Mutating a Minibinder Against a DUF1488 Family Protein

The target is a DUF1488 family protein from Pararobbsia.

Target sequence: MNITLSTEPTLSGDGQFLEFVADVDGREVRCALARKALEMWFWVPPEAEQQRLTRAYLDGRKRIAVALERRIVKQHVEPVVLKSEHFSG

Starting binder sequence: SQQIVEQLEILIDDYDIIMRYFEEGLSLKDLKTFLKMYVAKIQKREQKHQQQLQQGQQEGKEEIEYLLSKLKAFAKKMLKVIEEVEQQ

A model of the two together, with the target as the first chain:
Amino acid sequence: MNITLSTEPTLSGDGQFLEFVADVDGREVRCALARKALEMWFWVPPEAEQQRLTRAYLDGRKRIAVALERRIVKQHVEPVVLKSEHFSG
Amino acid sequence: SQQIVEQLEILIDDYDIIMRYFEEGLSLKDLKTFLKMYVAKIQKREQKHQQQLQQGQQEGKEEIEYLLSKLKAFAKKMLKVIEEVEQQ
């Protein structure tokens, strides 16, 4: 499975998710990454602004792609949501 | 053994990311918090390594122990320096 993450994620209206698009084997998949996952696993301080969240997403894109690959086989409805538990092991 | 290599690579990447964020202006308070979290992650990995040794798994034992010890020592030394600066 070949996954490429978009470079311009956006913060959701409630600020609790970083929304992005992934190219998965040539298909675009809408995704969301929980702020809590970024805080717990990607070295983001609490209440960080979108620029810091975007930086952590880009720096962690390999790890996010691995988590997304595992999640896509289990979740067929978009957006595909990555939460803190998807990075623990 | 691919899982073990991936987990160790994550720990190395985490240290590099934390230090790069510090160079870019991460506060000492946030750096201290992140280094404490990082030490806790290493300690959890050390516990898992000890469980694998008790189950007879010896693959890469010395290399894993060396890497975990070195990463932990660097993080703890940084914490000590931060705490000394905060006392001034």
């Amino acid at each position: 499975m070949n996954i490429t993450l978009s470079t311009e994620p956006t913060l959701s209206g409630d600020g609790q998710f970083l929304e992005f698009v992934a190219d998965v084997d040539g298909r675009e998949v809408r995704c969301a990454l929980a702020r809590k996952a970024l805080e717990m696993w990607f070295w983001v301080p609490p209440e960080a602004e979108q620029q810091r969240l975007t930086r952590a997403y880009l720096d962690g894109r390999k790890r996010i792609a691995v988590a997304l690959e595992r999640r896509i086989v289990k979740q067929h409805v978009e957006p595909v949501v990555l939460k803190s538990e998807h990075f623990s092991g | 053994s691919q899982q073990i290599v991936e987990q160790l690579e994550i720990l190395i990447d985490d240290y590099d990311i934390i230090m790069r964020y510090f160079e870019e202006g991460l506060s000492l308070k946030d750096l201290k918090t992140f280094l404490k979290m990082y030490v806790a992650k290493i300690q959890k990995r050390e516990q898992k390594h000890q469980q694998q040794l008790q189950q007879g798994q010896q693959e890469g034992k010395e290399e894993i122990e060396y890497l975990l010890s070195k990463l932990k020592a660097f993080a703890k030394k940084m914490l000590k320096v931060i705490e000394e600066v905060e006392q001034q």

Every structure and every effect on binding described here is a computed prediction rather than a measurement.

The first design applies p.Phe34Val to the starting binder, which serves as the baseline. Binder Phe34, in helix 2, packs against the target's loop residues Trp43, Val44 and Pro45. For binding to the target, p.Phe34Val is predicted to be highly detrimental. No reliable bound arrangement emerges, perhaps because valine is too short to cover this stretch of loop.

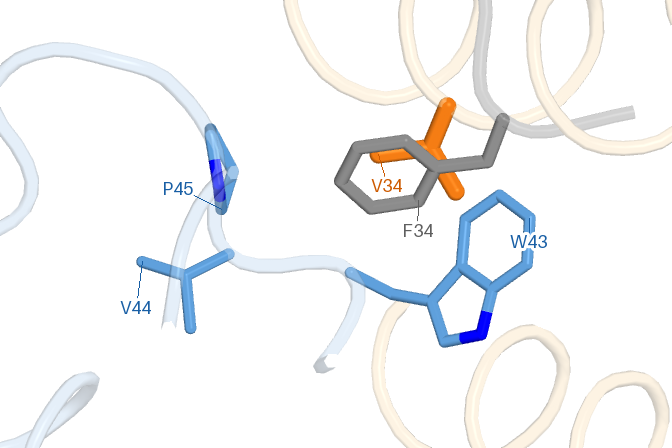
Binder mutation p.Phe34Val beside target Trp43, Val44 and Pro45, with the old side chain in gray, the new one in orange and target residues in blue. The close-ups each come from a single predicted structure, whose polar contacts are dashed; the text goes by what most predictions agree on, which may be fewer bonds.

Next, p.Asp14Leu replaces a helix 1 aspartate that hydrogen-bonds to target Trp43 and rests against it. Engineered into the baseline, the mutation greatly loosens predicted binding. The binder's placement becomes uncertain. Leucine is similar in size, but its side chain cannot hydrogen-bond, which may explain the loss.

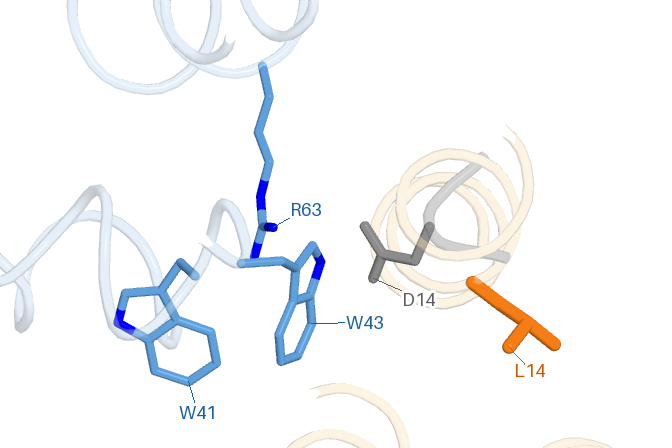
Binder mutation p.Asp14Leu with target Trp41, Trp43 and Arg63.

With p.Phe34Trp, the binder ring lying against target Trp43, Val44 and Pro45 grows larger. The computed effect on binding is strongly unfavorable, and no dependable complex is found. Since valine also fares poorly, the site seems to need a particular shape rather than just a hydrophobic group.

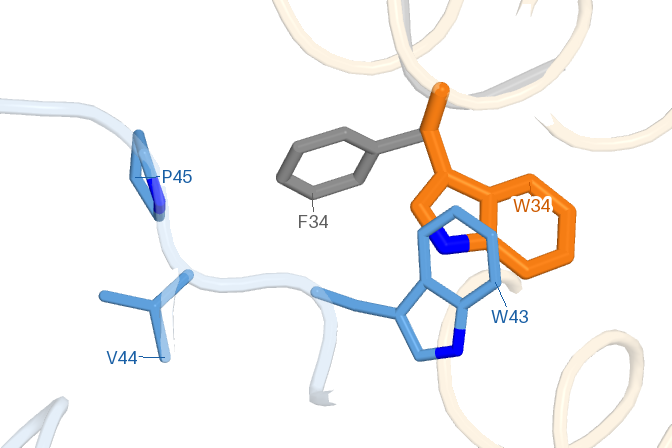
Binder mutation p.Phe34Trp, overlaid on the earlier design's pose, with target Trp43, Val44 and Pro45.

The mutation p.Glu24Lys reverses the charge of a helix 1 residue that forms a salt bridge with target Arg55. This variant is predicted to bind the target much worse. Its position on the target is unresolved, plausibly because an attraction to Arg55 gives way to repulsion.

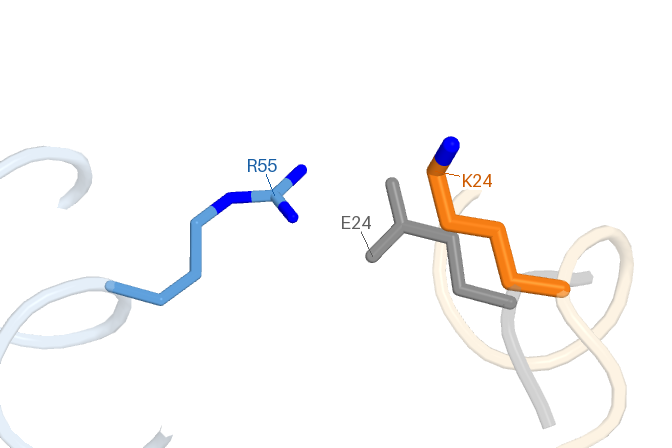
Binder mutation p.Glu24Lys, overlaid on the earlier design's pose, with target Arg55.

In p.Asp14Thr, a small polar residue replaces the binder aspartate that hydrogen-bonds to target Trp43. This binder is expected to bind far less avidly than the baseline, and it settles into no convincing pose. Together with the leucine result, this suggests that the carboxylate's charge or geometry matters, and that a hydroxyl is no substitute.

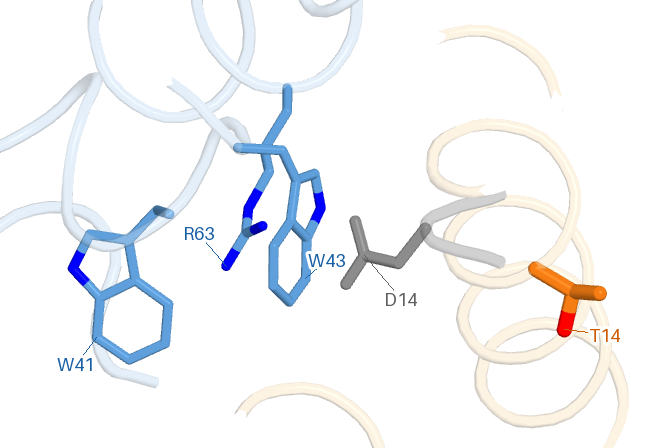
Binder mutation p.Asp14Thr, overlaid on the earlier design's pose, with target Trp41, Trp43 and Arg63.

The mutation p.Lys41His alters helix 2, where binder Lys41 lies against target Trp41 and Trp43, close to the like charge of target Arg63. For binding, it is predicted to be highly beneficial. Histidine still touches both tryptophans and adds a hydrogen bond to the backbone of target Met40. Elsewhere, binder Asp14 gains a salt bridge with target Arg63 and binder Ile10 reaches target Lys62, although binder Lys48 now sits near the similarly charged target Arg70. A mostly neutral ring probably relieves repulsion from Arg63 while suiting the aromatic surroundings. This design becomes the baseline.

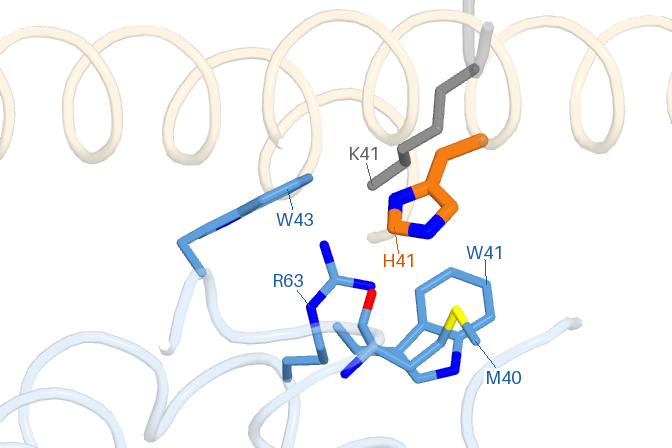
Binder mutation p.Lys41His with target Met40, Trp41, Trp43 and Arg63.

Next, p.Phe34Met puts a flexible chain in place of the binder ring that covers target Trp43, Val44 and Pro45. In the new baseline, it sharply loosens predicted binding, leaving no trustworthy pose. Methionine is hydrophobic, but it may lack the flat, rigid face this loop favors.

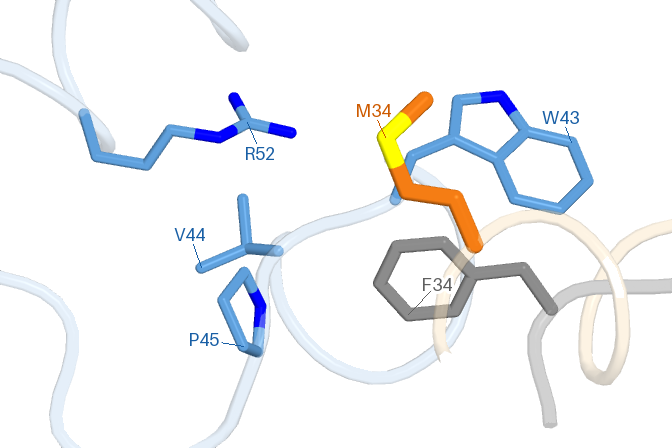
Binder mutation p.Phe34Met with target Trp43, Val44, Pro45 and Arg52.

The mutation p.Met37Thr shortens a helix 2 side chain that contacts target Met40 and Trp43. Its computed effect on binding is unfavorable. Threonine still touches Trp43 but no longer Met40, so reach probably matters here. Its branched side chain is also less suited to a helix.

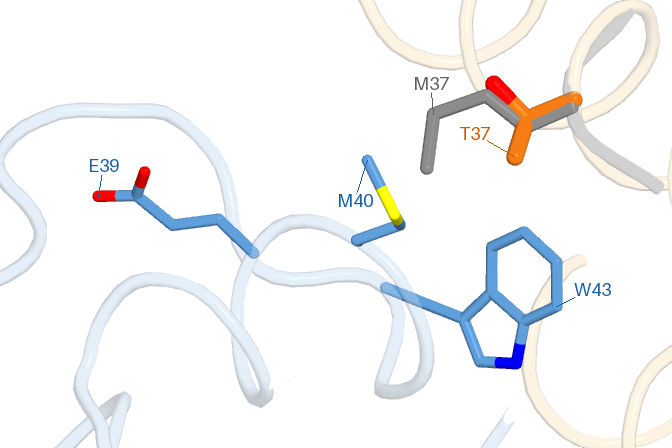
Binder mutation p.Met37Thr with target Glu39, Met40 and Trp43.

With p.Phe34Leu, a branched aliphatic group replaces the binder ring against target Trp43, Val44 and Pro45. This variant is predicted to bind much worse. Leucine retains Trp43 but loses Val44 and Pro45. Farther away, binder Ile10 parts from target Lys62 and Arg63, and binder Asp13 loses a salt bridge with Lys62. The phenyl ring may therefore help seat the whole binder.

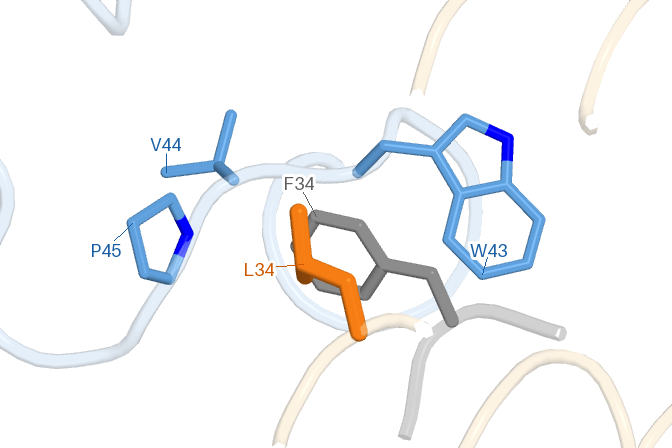
Binder mutation p.Phe34Leu with target Trp43, Val44 and Pro45.

In helix 1, p.Ile10Val trims a residue that leans on target Lys62 and Arg63. This binder is expected to bind far less avidly than the baseline. Valine only grazes Arg63. Binder Tyr21 gains packing against target Asp59 and binder Lys48 moves away from target Arg70, but neither shift compensates. Isoleucine's extra carbon probably lets it reach the nonpolar stems of Lys62 and Arg63.

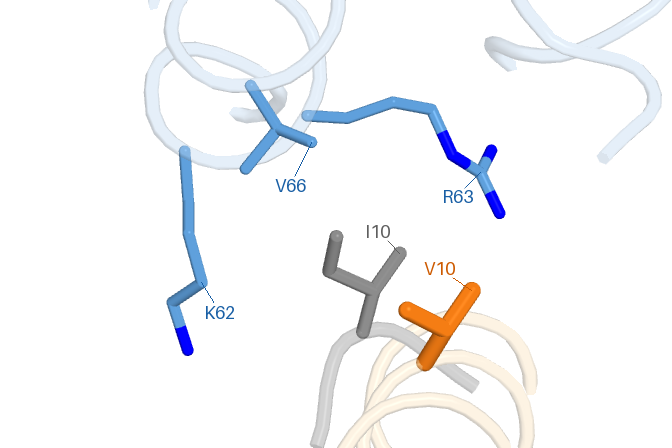
Binder mutation p.Ile10Val with target Lys62, Arg63 and Val66.

The neighboring mutation p.Glu9Leu replaces a binder glutamate that only brushes target Lys62. For binding, it is predicted to be roughly neutral. Leucine makes no consistent contact with the target, suggesting that this position contributes little to the interface. The baseline keeps Glu9.

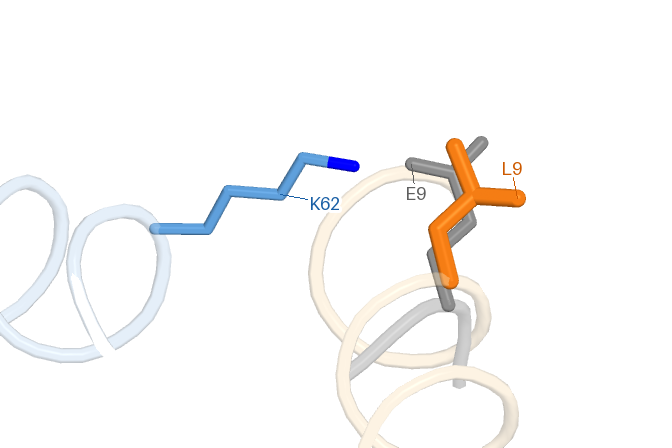
Binder mutation p.Glu9Leu with target Lys62.

The mutation p.Arg20Lys keeps the positive charge of a helix 1 residue that forms a salt bridge with target Asp59 while lying near positively charged target Arg55. Introduced into the baseline, it loosens predicted binding. Lysine has the same relationships with both residues, so the contacts do not explain the decline.

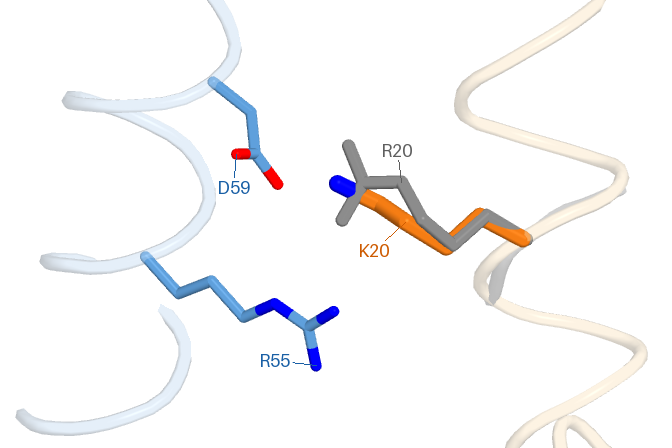
Binder mutation p.Arg20Lys with target Arg55 and Asp59.

Next, p.Tyr21Ala removes a helix 1 ring that packs against target Trp43, Arg52 and Arg55 and hydrogen-bonds to target Asp59. The computed effect on binding is strongly unfavorable. No credible complex forms, likely because a methyl group supplies neither the broad surface nor the hydroxyl.

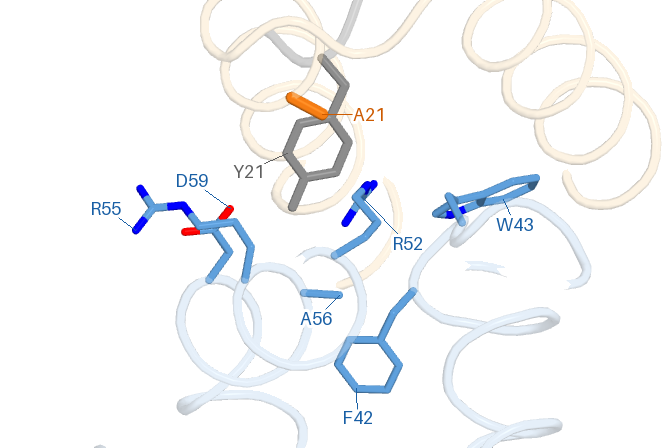
Binder mutation p.Tyr21Ala with target residues including Trp43, Arg52, Arg55 and Asp59.

Near the start of helix 1, p.Gln7His replaces a glutamine that scarcely reaches target Arg70. This variant is predicted to bind the target much better. Histidine nestles against target Trp41 and the C-terminal Ser88 and Gly89. Binder Arg45 also gains a hydrogen bond to the Gly89 backbone, and binder Lys48 is no longer close to target Arg70. The ring probably fills underused space and helps engage the target's tail. This design, carrying p.Gln7His/p.Lys41His, becomes the baseline.

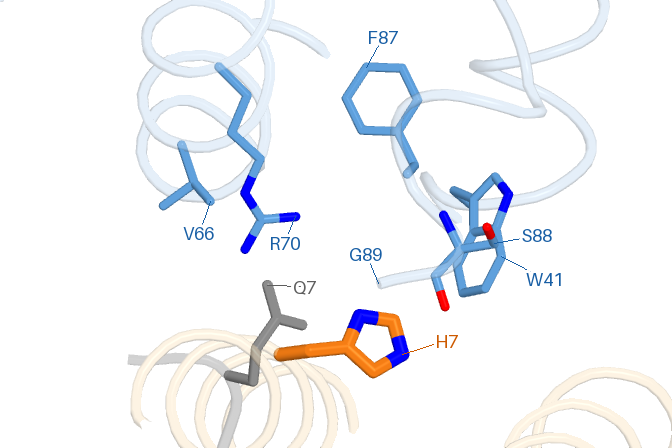
Binder mutation p.Gln7His with target residues including Trp41, Arg70, Ser88 and Gly89.

The mutation p.Tyr21Ile substitutes an aliphatic group for the binder tyrosine, which now packs against target Trp43, Arg52, Arg55 and Asp59 and hydrogen-bonds to Asp59. This binder is expected to bind far less avidly than the baseline. As with alanine, its placement is uncertain. Added hydrophobic bulk seems insufficient, although neither variant separates the ring's role from the hydroxyl's.

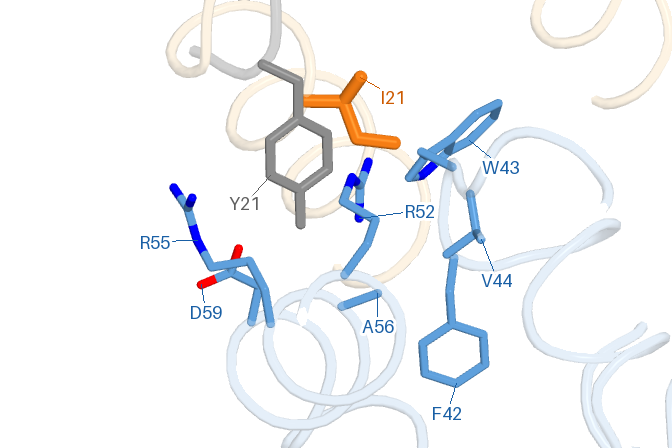
Binder mutation p.Tyr21Ile, overlaid on the earlier design's pose, with target residues including Trp43, Arg52, Arg55 and Asp59.

Now p.Phe34Leu is applied to the baseline with both histidines, where binder Phe34 still covers target Trp43, Val44 and Pro45. For binding, it is predicted to be highly detrimental. This time no reliable pose appears, so the contacts added around binder His7 apparently cannot make up for the missing ring.

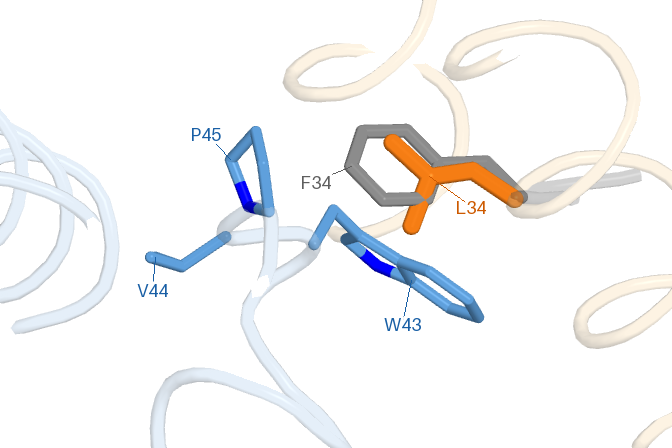
Binder mutation p.Phe34Leu with target Trp43, Val44 and Pro45.

With p.Phe34Asn, a small amide replaces the same binder ring against target Trp43, Val44 and Pro45. The mutation greatly loosens predicted binding, and the complex is poorly defined. Asparagine brings polarity to a nonpolar patch and, like every other replacement tried here, presumably misses phenylalanine's fit.

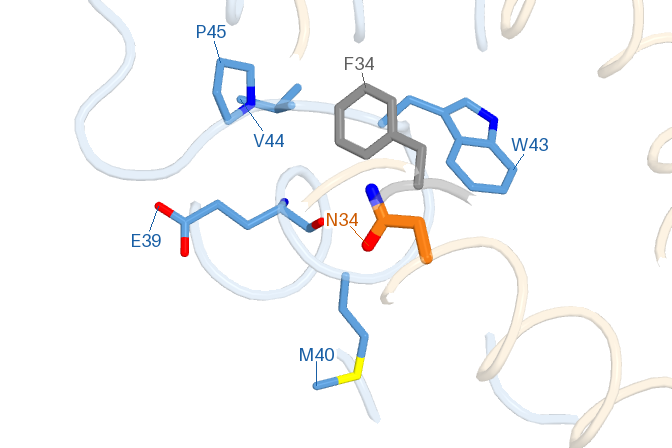
Binder mutation p.Phe34Asn with target residues including Trp43, Val44 and Pro45.

The mutation p.Leu26Lys falls in the loop after helix 1, where binder Leu26 makes only glancing contact with target Pro45. Its computed effect on binding is strongly unfavorable, with no dependable pose. So light a contact does not explain the size of the loss. Leucine may instead help hold the binder's own helices in place.

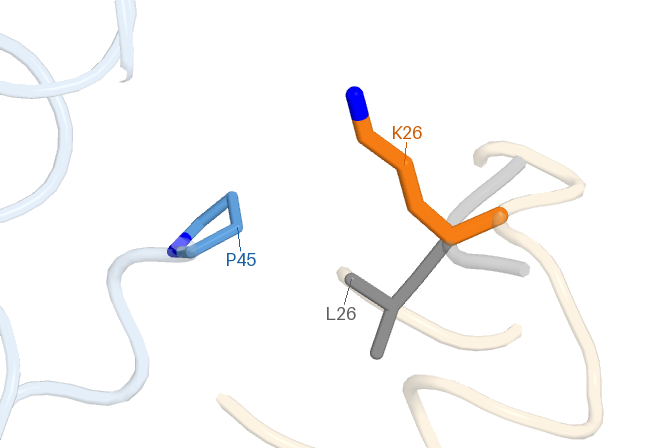
Binder mutation p.Leu26Lys with target Pro45.

In p.Ile17Met, a longer, unbranched side chain replaces a helix 1 isoleucine that rests on target Asp59. This variant is predicted to bind worse. Methionine keeps that contact, but binder His7 loses target Ser88 and binder Arg45 loses its hydrogen bond to target Gly89. A small shift in how the binder sits may be responsible.

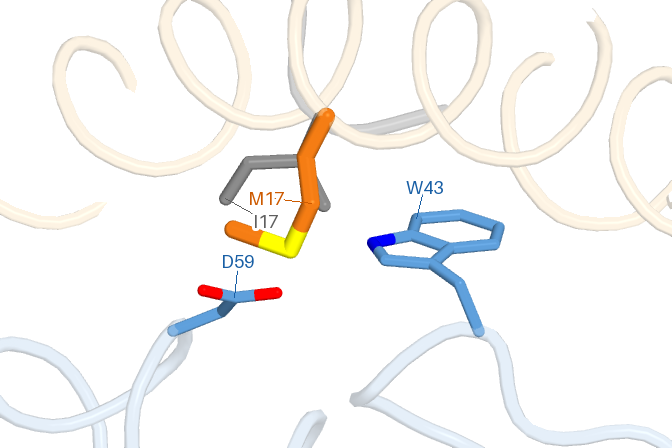
Binder mutation p.Ile17Met with target Trp43 and Asp59.

The best design overall is p.Gln7His/p.Lys41His. It is predicted to bind far better than the starting binder, with a confidently modelled interface.

Final binder sequence: SQQIVEHLEILIDDYDIIMRYFEEGLSLKDLKTFLKMYVAHIQKREQKHQQQLQQGQQEGKEEIEYLLSKLKAFAKKMLKVIEEVEQQ

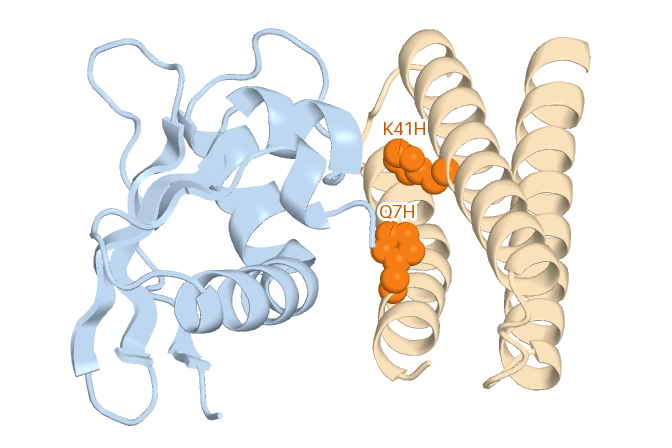
The whole final complex, with the target in pale blue, the binder in pale orange and the side chains changed by p.Gln7His/p.Lys41His as orange spheres.

For this target, the predictions favor a binder that closely surrounds target Trp43, using binder Asp14, Ile18, Tyr21, Phe34, Met37, Tyr38 and His41, though Ile18 and Tyr38 are untested. Binder position 34 favors phenylalanine across the target's Trp43 to Pro45 loop over every smaller, larger, more flexible or polar alternative tried. Position 21 favors tyrosine, which offers both a ring and a hydrogen bond to target Asp59. Histidines at binder positions 7 and 41 bring the predicted gains, both touching target Trp41, with His7 reaching the target's tail and His41 bonding to the backbone of target Met40.

Along the target's charged helical surface, the predictions favor binder Asp14 opposite Arg63, binder Glu24 opposite Arg55, and binder Arg20 and Ile17 opposite Asp59. They disfavor lysine at binder positions 24 and 41, near target arginines, as well as shortening binder Ile10 or Met37. Binder position 9 tolerates leucine, but a faint contact is no guarantee of freedom, since lysine in place of binder Leu26 carries a large predicted cost.